# Mutating a minibinder against GTP pyrophosphokinase

The target is GTP pyrophosphokinase from Clostridiaceae.

Target sequence: MSLPLFERALALTSVKHAGQKDKGDDHYVMHVIRVMMGVETHEEKIVALLHDLLEDTDMTGEELIELGFKEKTVRQVELLSRKEGEVYMDYIERLAEDHTAIRVKLSDLRDNLRRTRIKEKLSDDDLERLKKYHRAEEYLLEVLHGENRKNEKNMEE

Starting binder sequence: MDEEDLLSELLRLIQSNPEHIGLLVSFLARVLEAFMSPDFDPEDWDDVEEAYEKIMEEPGVSEEAKEELEELFEDFRELFEEEREEFRRR

The predicted pose of the binder on its target:
């Protein structure tokens, strides 16, 4: 309980993802660390460390609050957690309401794209994942850049 | 070993020693700060070393874990010295 929030997030993600492996037989927690390393701010890094906990473990947002994480942080982790049965692009559009969630998801997509492309053989499923990830990436980048254009257009009216 | 390989090894050590997670995660956090800070600070190694010494002084940490951490510490130190030399060349 006395650990700073960043260290608390590190400890939590290390414990909760223990024993999980990705398809490349790497420790899943290394994916989480790489996503965290791909974002810039302290708050973004905490969100990145927590971003798969609600989706991939039995953790709940309520438990994250009880562990001392800010309500805003937990909201952002919830945005990054795909709901059961949710269409993928609906999930991407939903998380795009928050710039921190966008930046964490872009880092996540970048790591997933890198790991898929370096496989010695790409299956049809791999190719479909690449298309899905590129579509999501394009959408999220346009949202970030489009907000500046939208704000300028509104001022002209 | 590169930075990602060393981080993977440190995470394995943390996961193998859950009874000391607070000390080991504090060390990991100092390492991450030293390598990820947007402004390189050659003094950041002092904090890494301090966290390392706390673990090495902890009587409950096994000799095997201390040996593994020592190897990681030395490898991280080599990487930090490379960053420090690059900083000096600016």

Every structure and binding effect described here is a computed prediction, presumably a reasonable guess but never a measurement.

## E4Q, S8A and L32V

Is the E4Q, S8A, L32V mutant a weaker or stronger partner for the target? Weaker, the prediction suggests. In the binder's first helix, Glu4 and Ser8 only graze the target around its Met30, while Leu32 in the second helix rests against target Leu10. The mutant cannot be placed reliably on the target. A shorter valine may fall short of Leu10, but any of the three mutations could contribute.

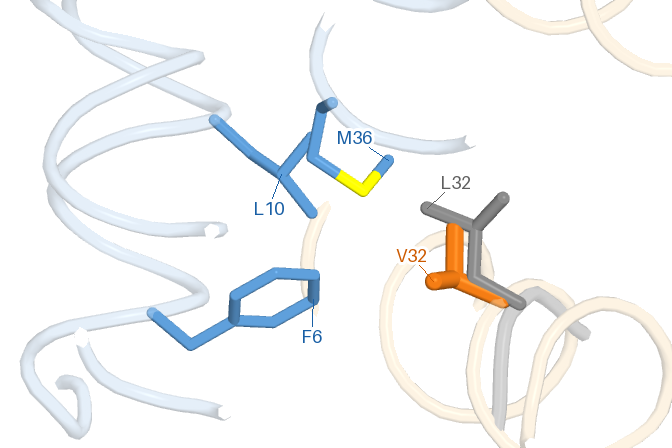
L32V overlaid on the earlier pose near target Phe6, Leu10 and Met36, with the old side chain gray, the new one orange and target residues blue. Each close-up shows one of several predicted models, with close polar atoms joined by dashes; the description keeps to bonds found in a majority of the models.

## S8P

How does S8P change binding? It erodes predicted binding. Binder Ser8 makes only glancing contact with target His27 and Met30, yet proline here leaves no dependable model of the complex. Proline lacks the backbone NH that a helix uses for hydrogen bonding, so it probably distorts the first helix.

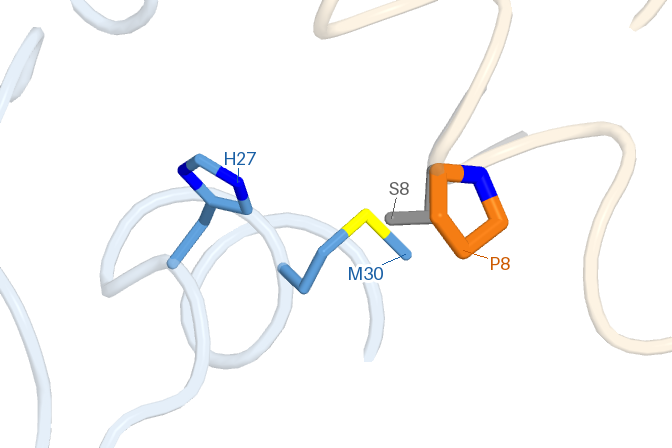
S8P beside target His27 and Met30.

## L32G

Is the L32G mutant a stronger binder than the parent sequence, which is still the starting design? No, it is predicted to be far weaker, with no clear binding position. Glycine removes the side chain that meets target Leu10 and also tends to loosen helices. Either effect could explain the loss, and both fit the milder setback in the mutant carrying valine here.

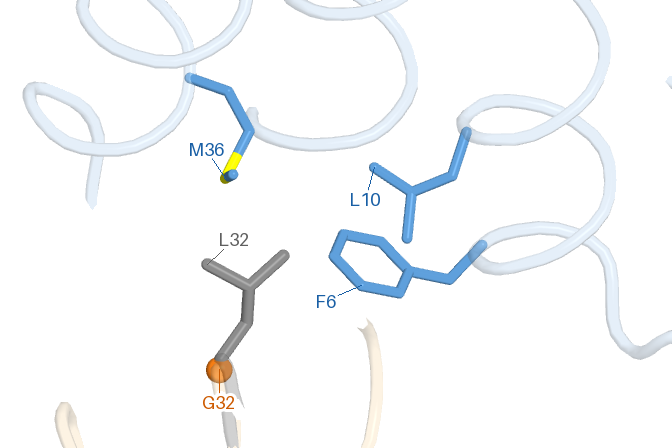
L32G overlaid on the earlier pose, with target Phe6, Leu10 and Met36.

## R12S

Does R12S make a weaker or stronger partner? Stronger, according to the prediction. Arg12, in the binder's first helix, only brushes target His27, whereas serine forms a hydrogen bond with it. A short hydroxyl side chain seems better placed to meet the histidine ring than a long, flexible arginine. R12S joins the parent sequence.

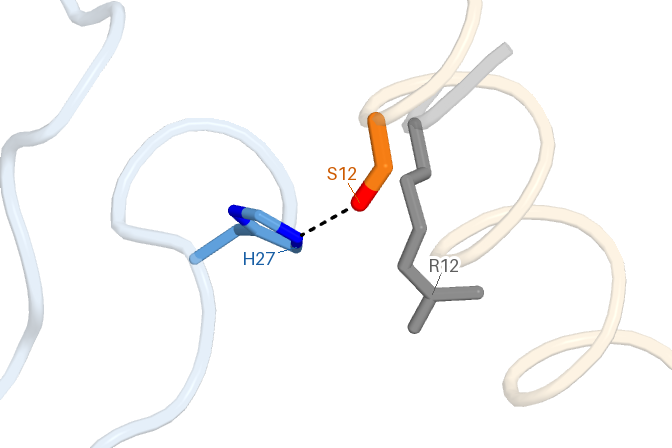
R12S beside target His27.

## D5E, H20N and S26T

What do D5E, H20N and S26T together do to binding? They boost it in the model. Binder positions 5, in the first helix, and 20, in a loop, have no lasting target contact before or after. In the second helix, Thr26 skims target Leu3 and Glu7 just as serine does, and elsewhere binder Ser8 loses its packing against target Met30. These contacts do not explain the gain, but all three mutations carry forward.

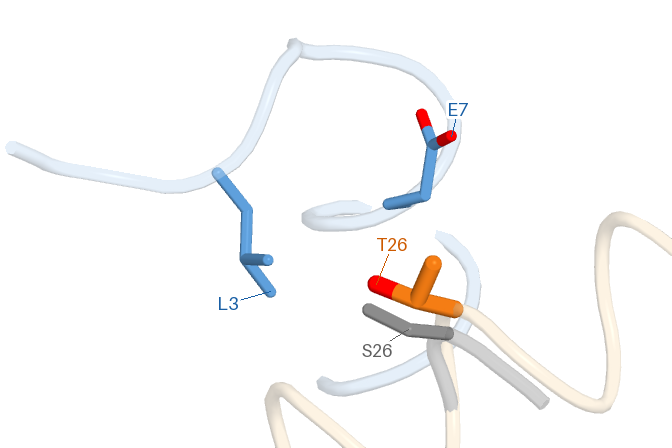
S26T near target Leu3 and Glu7.

## L11Q, I14Q and T26K

Does the L11Q, I14Q, T26K mutant bind more strongly than the parent sequence? No, its computed binding is much weaker, and its placement is uncertain. In the parent, binder Leu11 sits on a hydrophobic patch formed by target Val29, Met30 and Ile33. Binder Ile14 lightly touches target Ser14, and Thr26 is similarly peripheral. A polar glutamine on that greasy patch is a plausible problem, though its effect cannot be separated from the others.

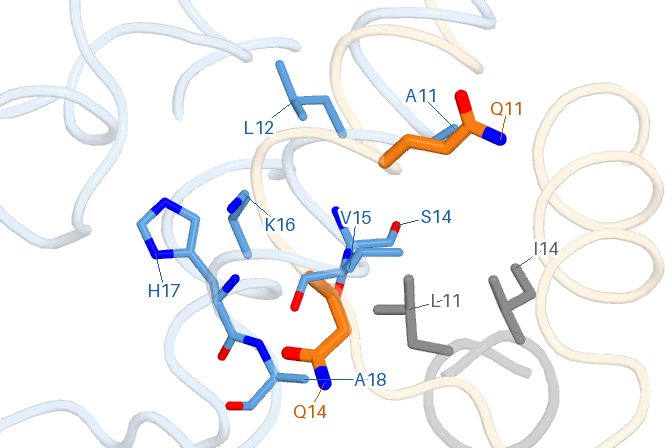
L11Q and I14Q overlaid on the earlier pose, with target residues including Ala11, Ser14, Val15 and Ala18.

## E33Y

Is the E33Y mutant a weaker or stronger partner? Far weaker, as modelled. Glu33, in the binder's second helix, has no consistent target contact. Tyrosine reaches target Phe6, but the salt bridge between binder Arg30 and target Glu7 disappears. The aromatic contact looks like a poor trade, perhaps because the ring crowds the charged pair or because Glu33 helps orient Arg30 from one helical turn away.

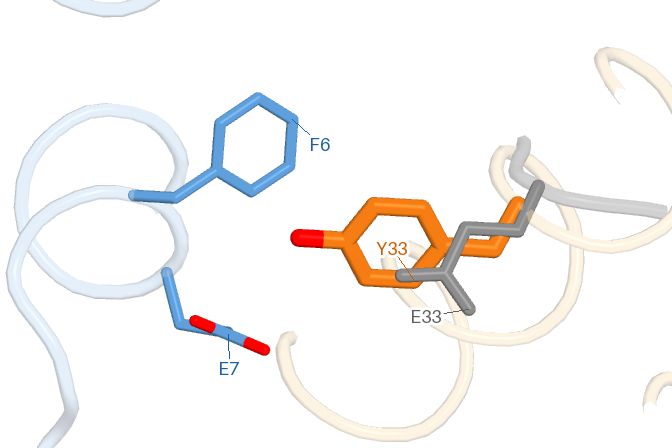
E33Y with target Phe6 and Glu7.

## E4D, I14H and A29W

How do E4D, I14H and A29W affect binding? They sharply reduce predicted binding, leaving no trustworthy pose. In the current parent, binder Glu4 lies against target Met30 and forms a salt bridge with target Arg34, while binder Ile14 grazes target Ser14. Ala29, in the binder's second helix, fits against target Phe6 and Glu7. Tryptophan may be too large for that space, although this mutant does not test it alone.

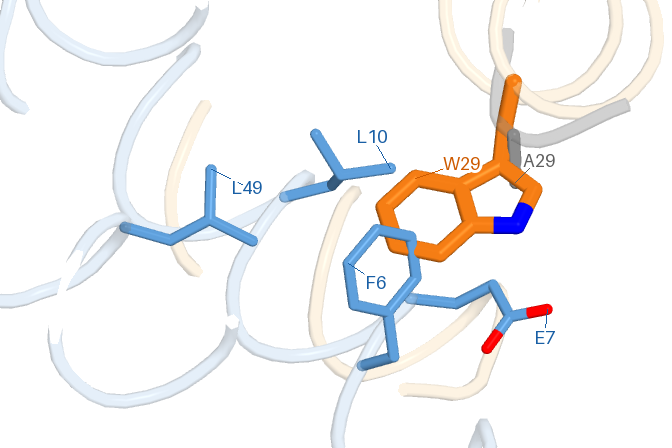
A29W overlaid on the earlier pose, with target Phe6, Glu7, Leu10 and Leu49.

## L11V

Is the L11V mutant a stronger binder than the parent sequence? Yes, it is predicted to be stronger. Binder Leu11 contacts target Val29, Met30 and Ile33, whereas valine settles against target His27 and Val29. Binder Ser8 regains its packing against target Met30 as binder Glu4 gives up its own. A smaller side chain that is still hydrophobic may let the first helix seat more comfortably. L11V enters the parent sequence.

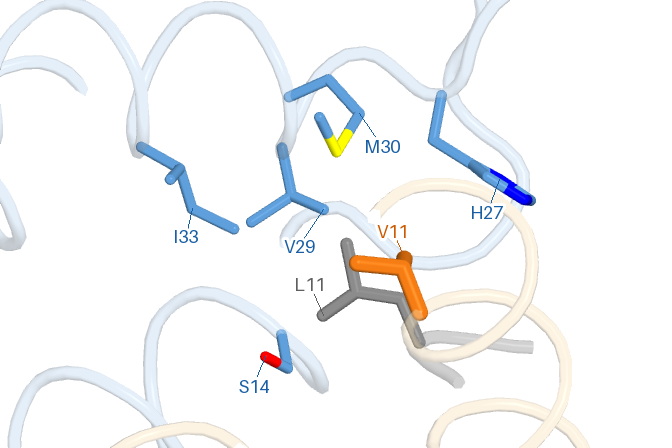
L11V among target Ser14, His27, Val29, Met30 and Ile33.

## L69A

Does L69A give a weaker or stronger partner? Apparently neither, as predicted binding is about the same. Position 69 lies in the binder's fourth helix, and neither leucine nor alanine holds a contact with the target, which probably explains the indifference. The parent sequence keeps Leu69.

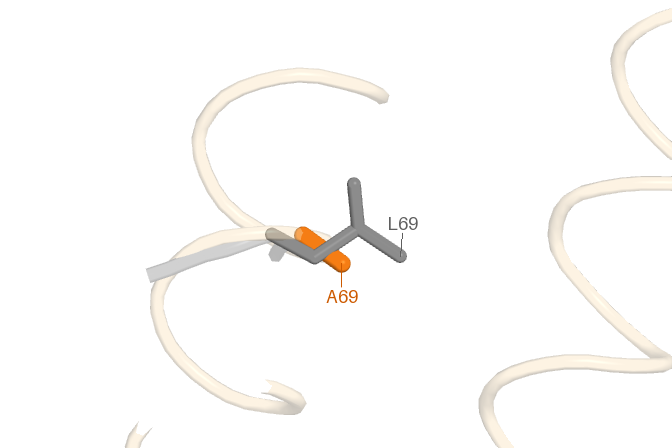
L69A, with no target residue close enough to be drawn.

## E33Y in the Val11 background

What does E33Y do now that the parent sequence carries Val11? It severely erodes modelled binding. Binder Tyr33 again meets target Phe6, and binder Arg30 again loses its salt bridge to target Glu7. This time binder Met36 also loses its packing against target Met37, suggesting that tyrosine disturbs the fit further along the second helix.

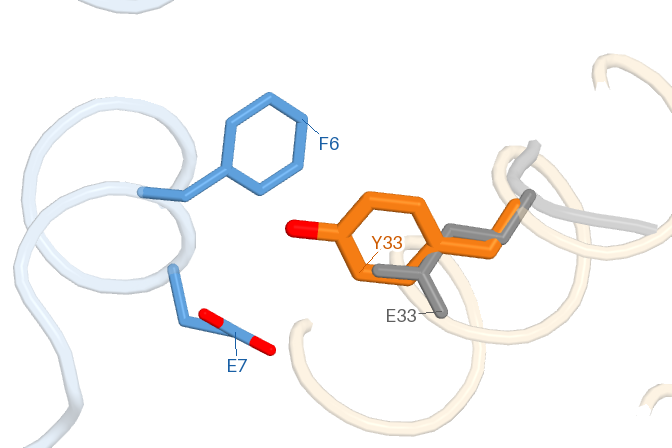
E33Y beside target Phe6 and Glu7.

## E4D, E33Y and G60T

Does the E4D, E33Y, G60T mutant bind more strongly than the parent sequence? No, it is expected to be far weaker. Binder Asp4 preserves the salt bridge to target Arg34, and binder loop position 60 makes no steady contact as glycine or threonine. Tyr33 repeats its exchange, gaining target Phe6 while the bridge to target Glu7 breaks. Since E33Y alone causes a large loss in this parent, it is the likely cause here.

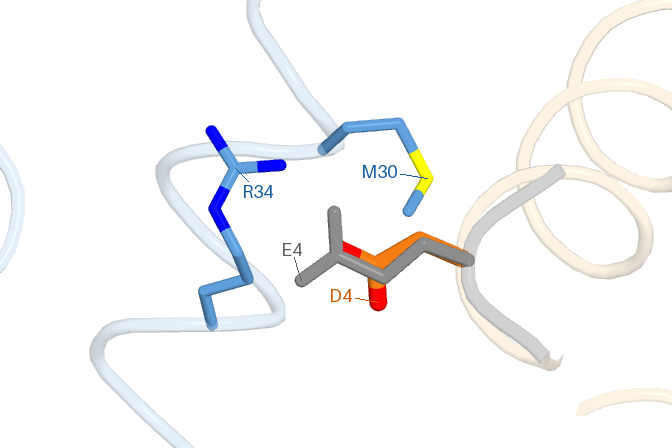
E4D with target Met30 and Arg34.

## E4D

Is the mutant with only E4D a weaker or stronger partner? Neither, by the prediction. Aspartate is one carbon shorter than glutamate but has the same charge, and it still pairs with target Arg34. Binder Gln15 loses its hydrogen bond to target His27 at no evident overall cost. Either acid seems to serve, and the parent sequence retains Glu4.

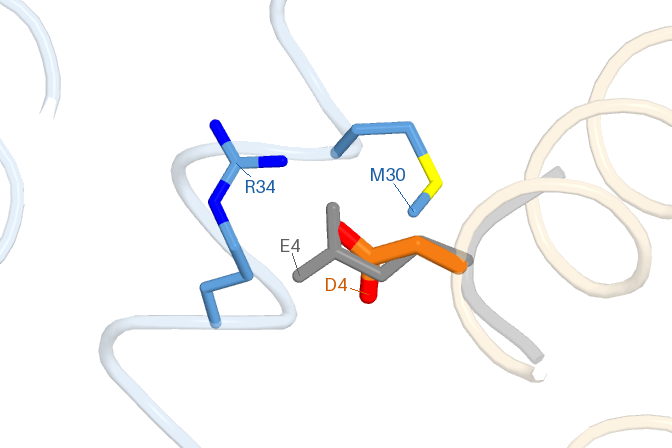
E4D beside target Met30 and Arg34.

## Q15R, I21F and T26I

How do Q15R, I21F and T26I change binding? They greatly weaken it in the model, and no convincing complex emerges. In the parent, binder Gln15 hydrogen bonds to the target's Ser14 backbone and to its His27, and rests on its Ala18. In the second helix, Ile21 covers target Ala11, while Thr26 skims target Leu3 and Glu7. Arginine may spoil the hydrogen bond geometry and phenylalanine may overfill a close fit, but the individual effects are unresolved.

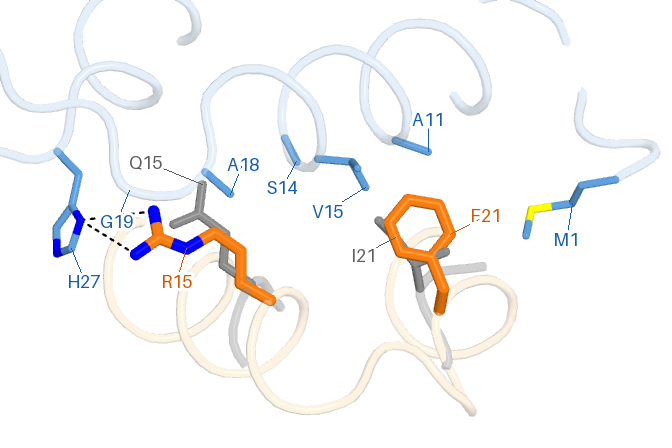
Q15R and I21F with target residues including Ala11, Ser14, Ala18 and His27.

## A29R

Is the A29R mutant a stronger binder than the parent sequence? No, it is computed to be much weaker. Binder Ala29 nestles against target Phe6 and Glu7. Arginine could in principle pair with that glutamate, but the mutant has no reliable binding position. Space probably matters more than charge here, which also fits the earlier mutant containing A29W.

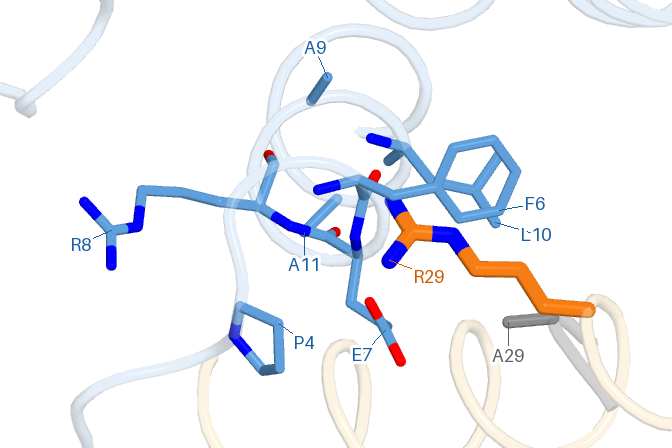
A29R overlaid on the earlier pose, with target residues including Phe6, Glu7 and Leu10.

## E4D, E33Y and F87A

Do E4D, E33Y and F87A make a weaker or stronger partner? Far weaker, the prediction says. Binder Asp4 now lacks the bridge to target Arg34 and only grazes target Met30. Position 87, in the fourth helix, has no persistent target contact either way. Binder Tyr33 meets target Phe6, and binder Arg30 once more parts from target Glu7.

New packing of binder Val11 against target Met30, and of binder Met36 against target Lys45, does not compensate. E33Y is probably enough to explain the loss, though the other mutations may add to it.

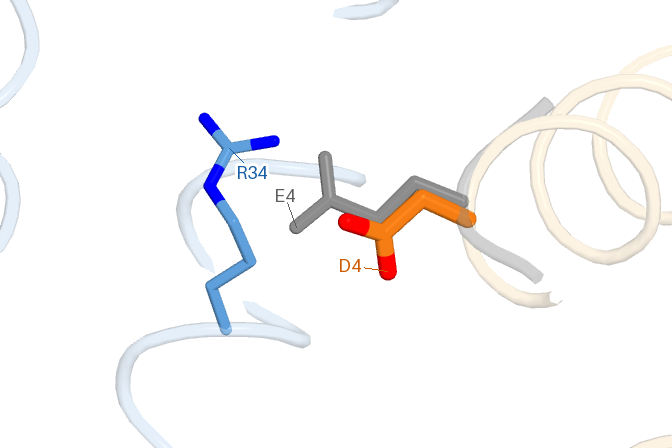
E4D with target Arg34.

## L7R

What does L7R do to binding? It cuts predicted binding sharply. Leu7, in the binder's first helix, lies against target Met30, and with arginine there the binder cannot be positioned with confidence. The likely reason is that a charged group is a poor substitute for leucine beside a nonpolar methionine.

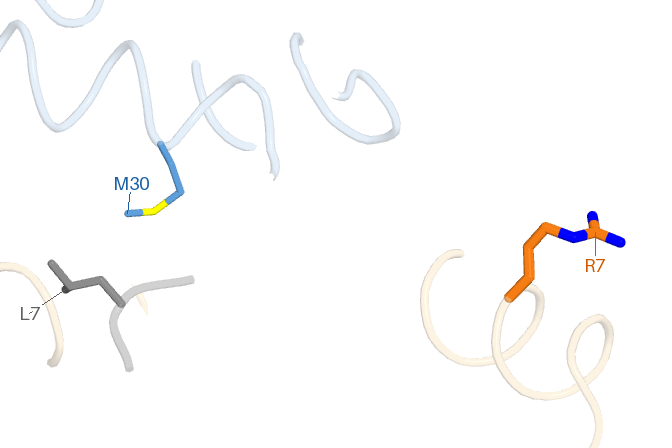
L7R overlaid on the earlier pose, with target Met30.

## The design with D5E, L11V, R12S, H20N and S26T

The best design carries these five mutations and is predicted to bind far better than the starting design, with a confidently modelled interface.

Final binder sequence: MDEEELLSELVSLIQSNPENIGLLVTFLARVLEAFMSPDFDPEDWDDVEEAYEKIMEEPGVSEEAKEELEELFEDFRELFEEEREEFRRR

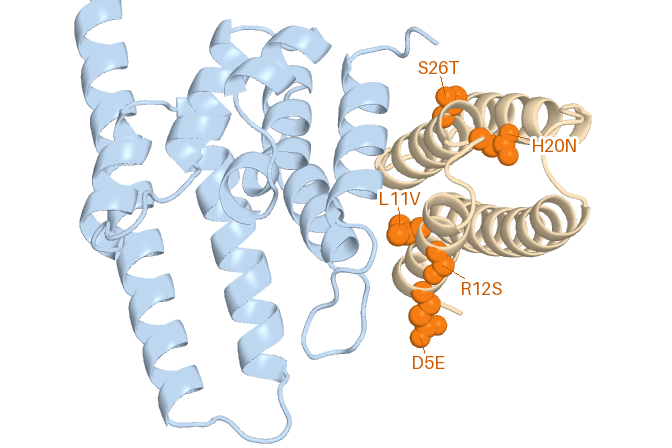
The whole final complex, with the target pale blue, the binder pale orange and side chains that differ from the start as orange spheres.

## What this target wants from a binder

The predictions favor an interface carried by the binder's first two helices. On the first, they favor hydrophobic Leu7 against target Met30 and compact Val11 against target His27 and Val29. Polar binder residues surround these: an acid at position 4 pairs with target Arg34, Ser8 hydrogen bonds to target Asp26, Ser12 to target His27, and Gln15 to the target's His27 and Ser14 backbone.

On the second helix, nonpolar Ile21, Val25, Leu28 and a small Ala29 cover the target surface made of Phe6, Glu7, Leu10 and Ala11. Binder Arg30 pairs with target Glu7, and binder Met36 meets target Met37. Several of these positions are never mutated alone, so their roles rest on modelled contacts. Binder Leu32 also looks worth keeping, although it is not among the final design's main contacts.

The predictions argue against proline at binder position 8, glycine at 32, arginine at 7 and bulky side chains at 29. They also consistently disfavor tyrosine at 33, where the added aromatic contact always comes with the loss of the salt bridge to target Glu7.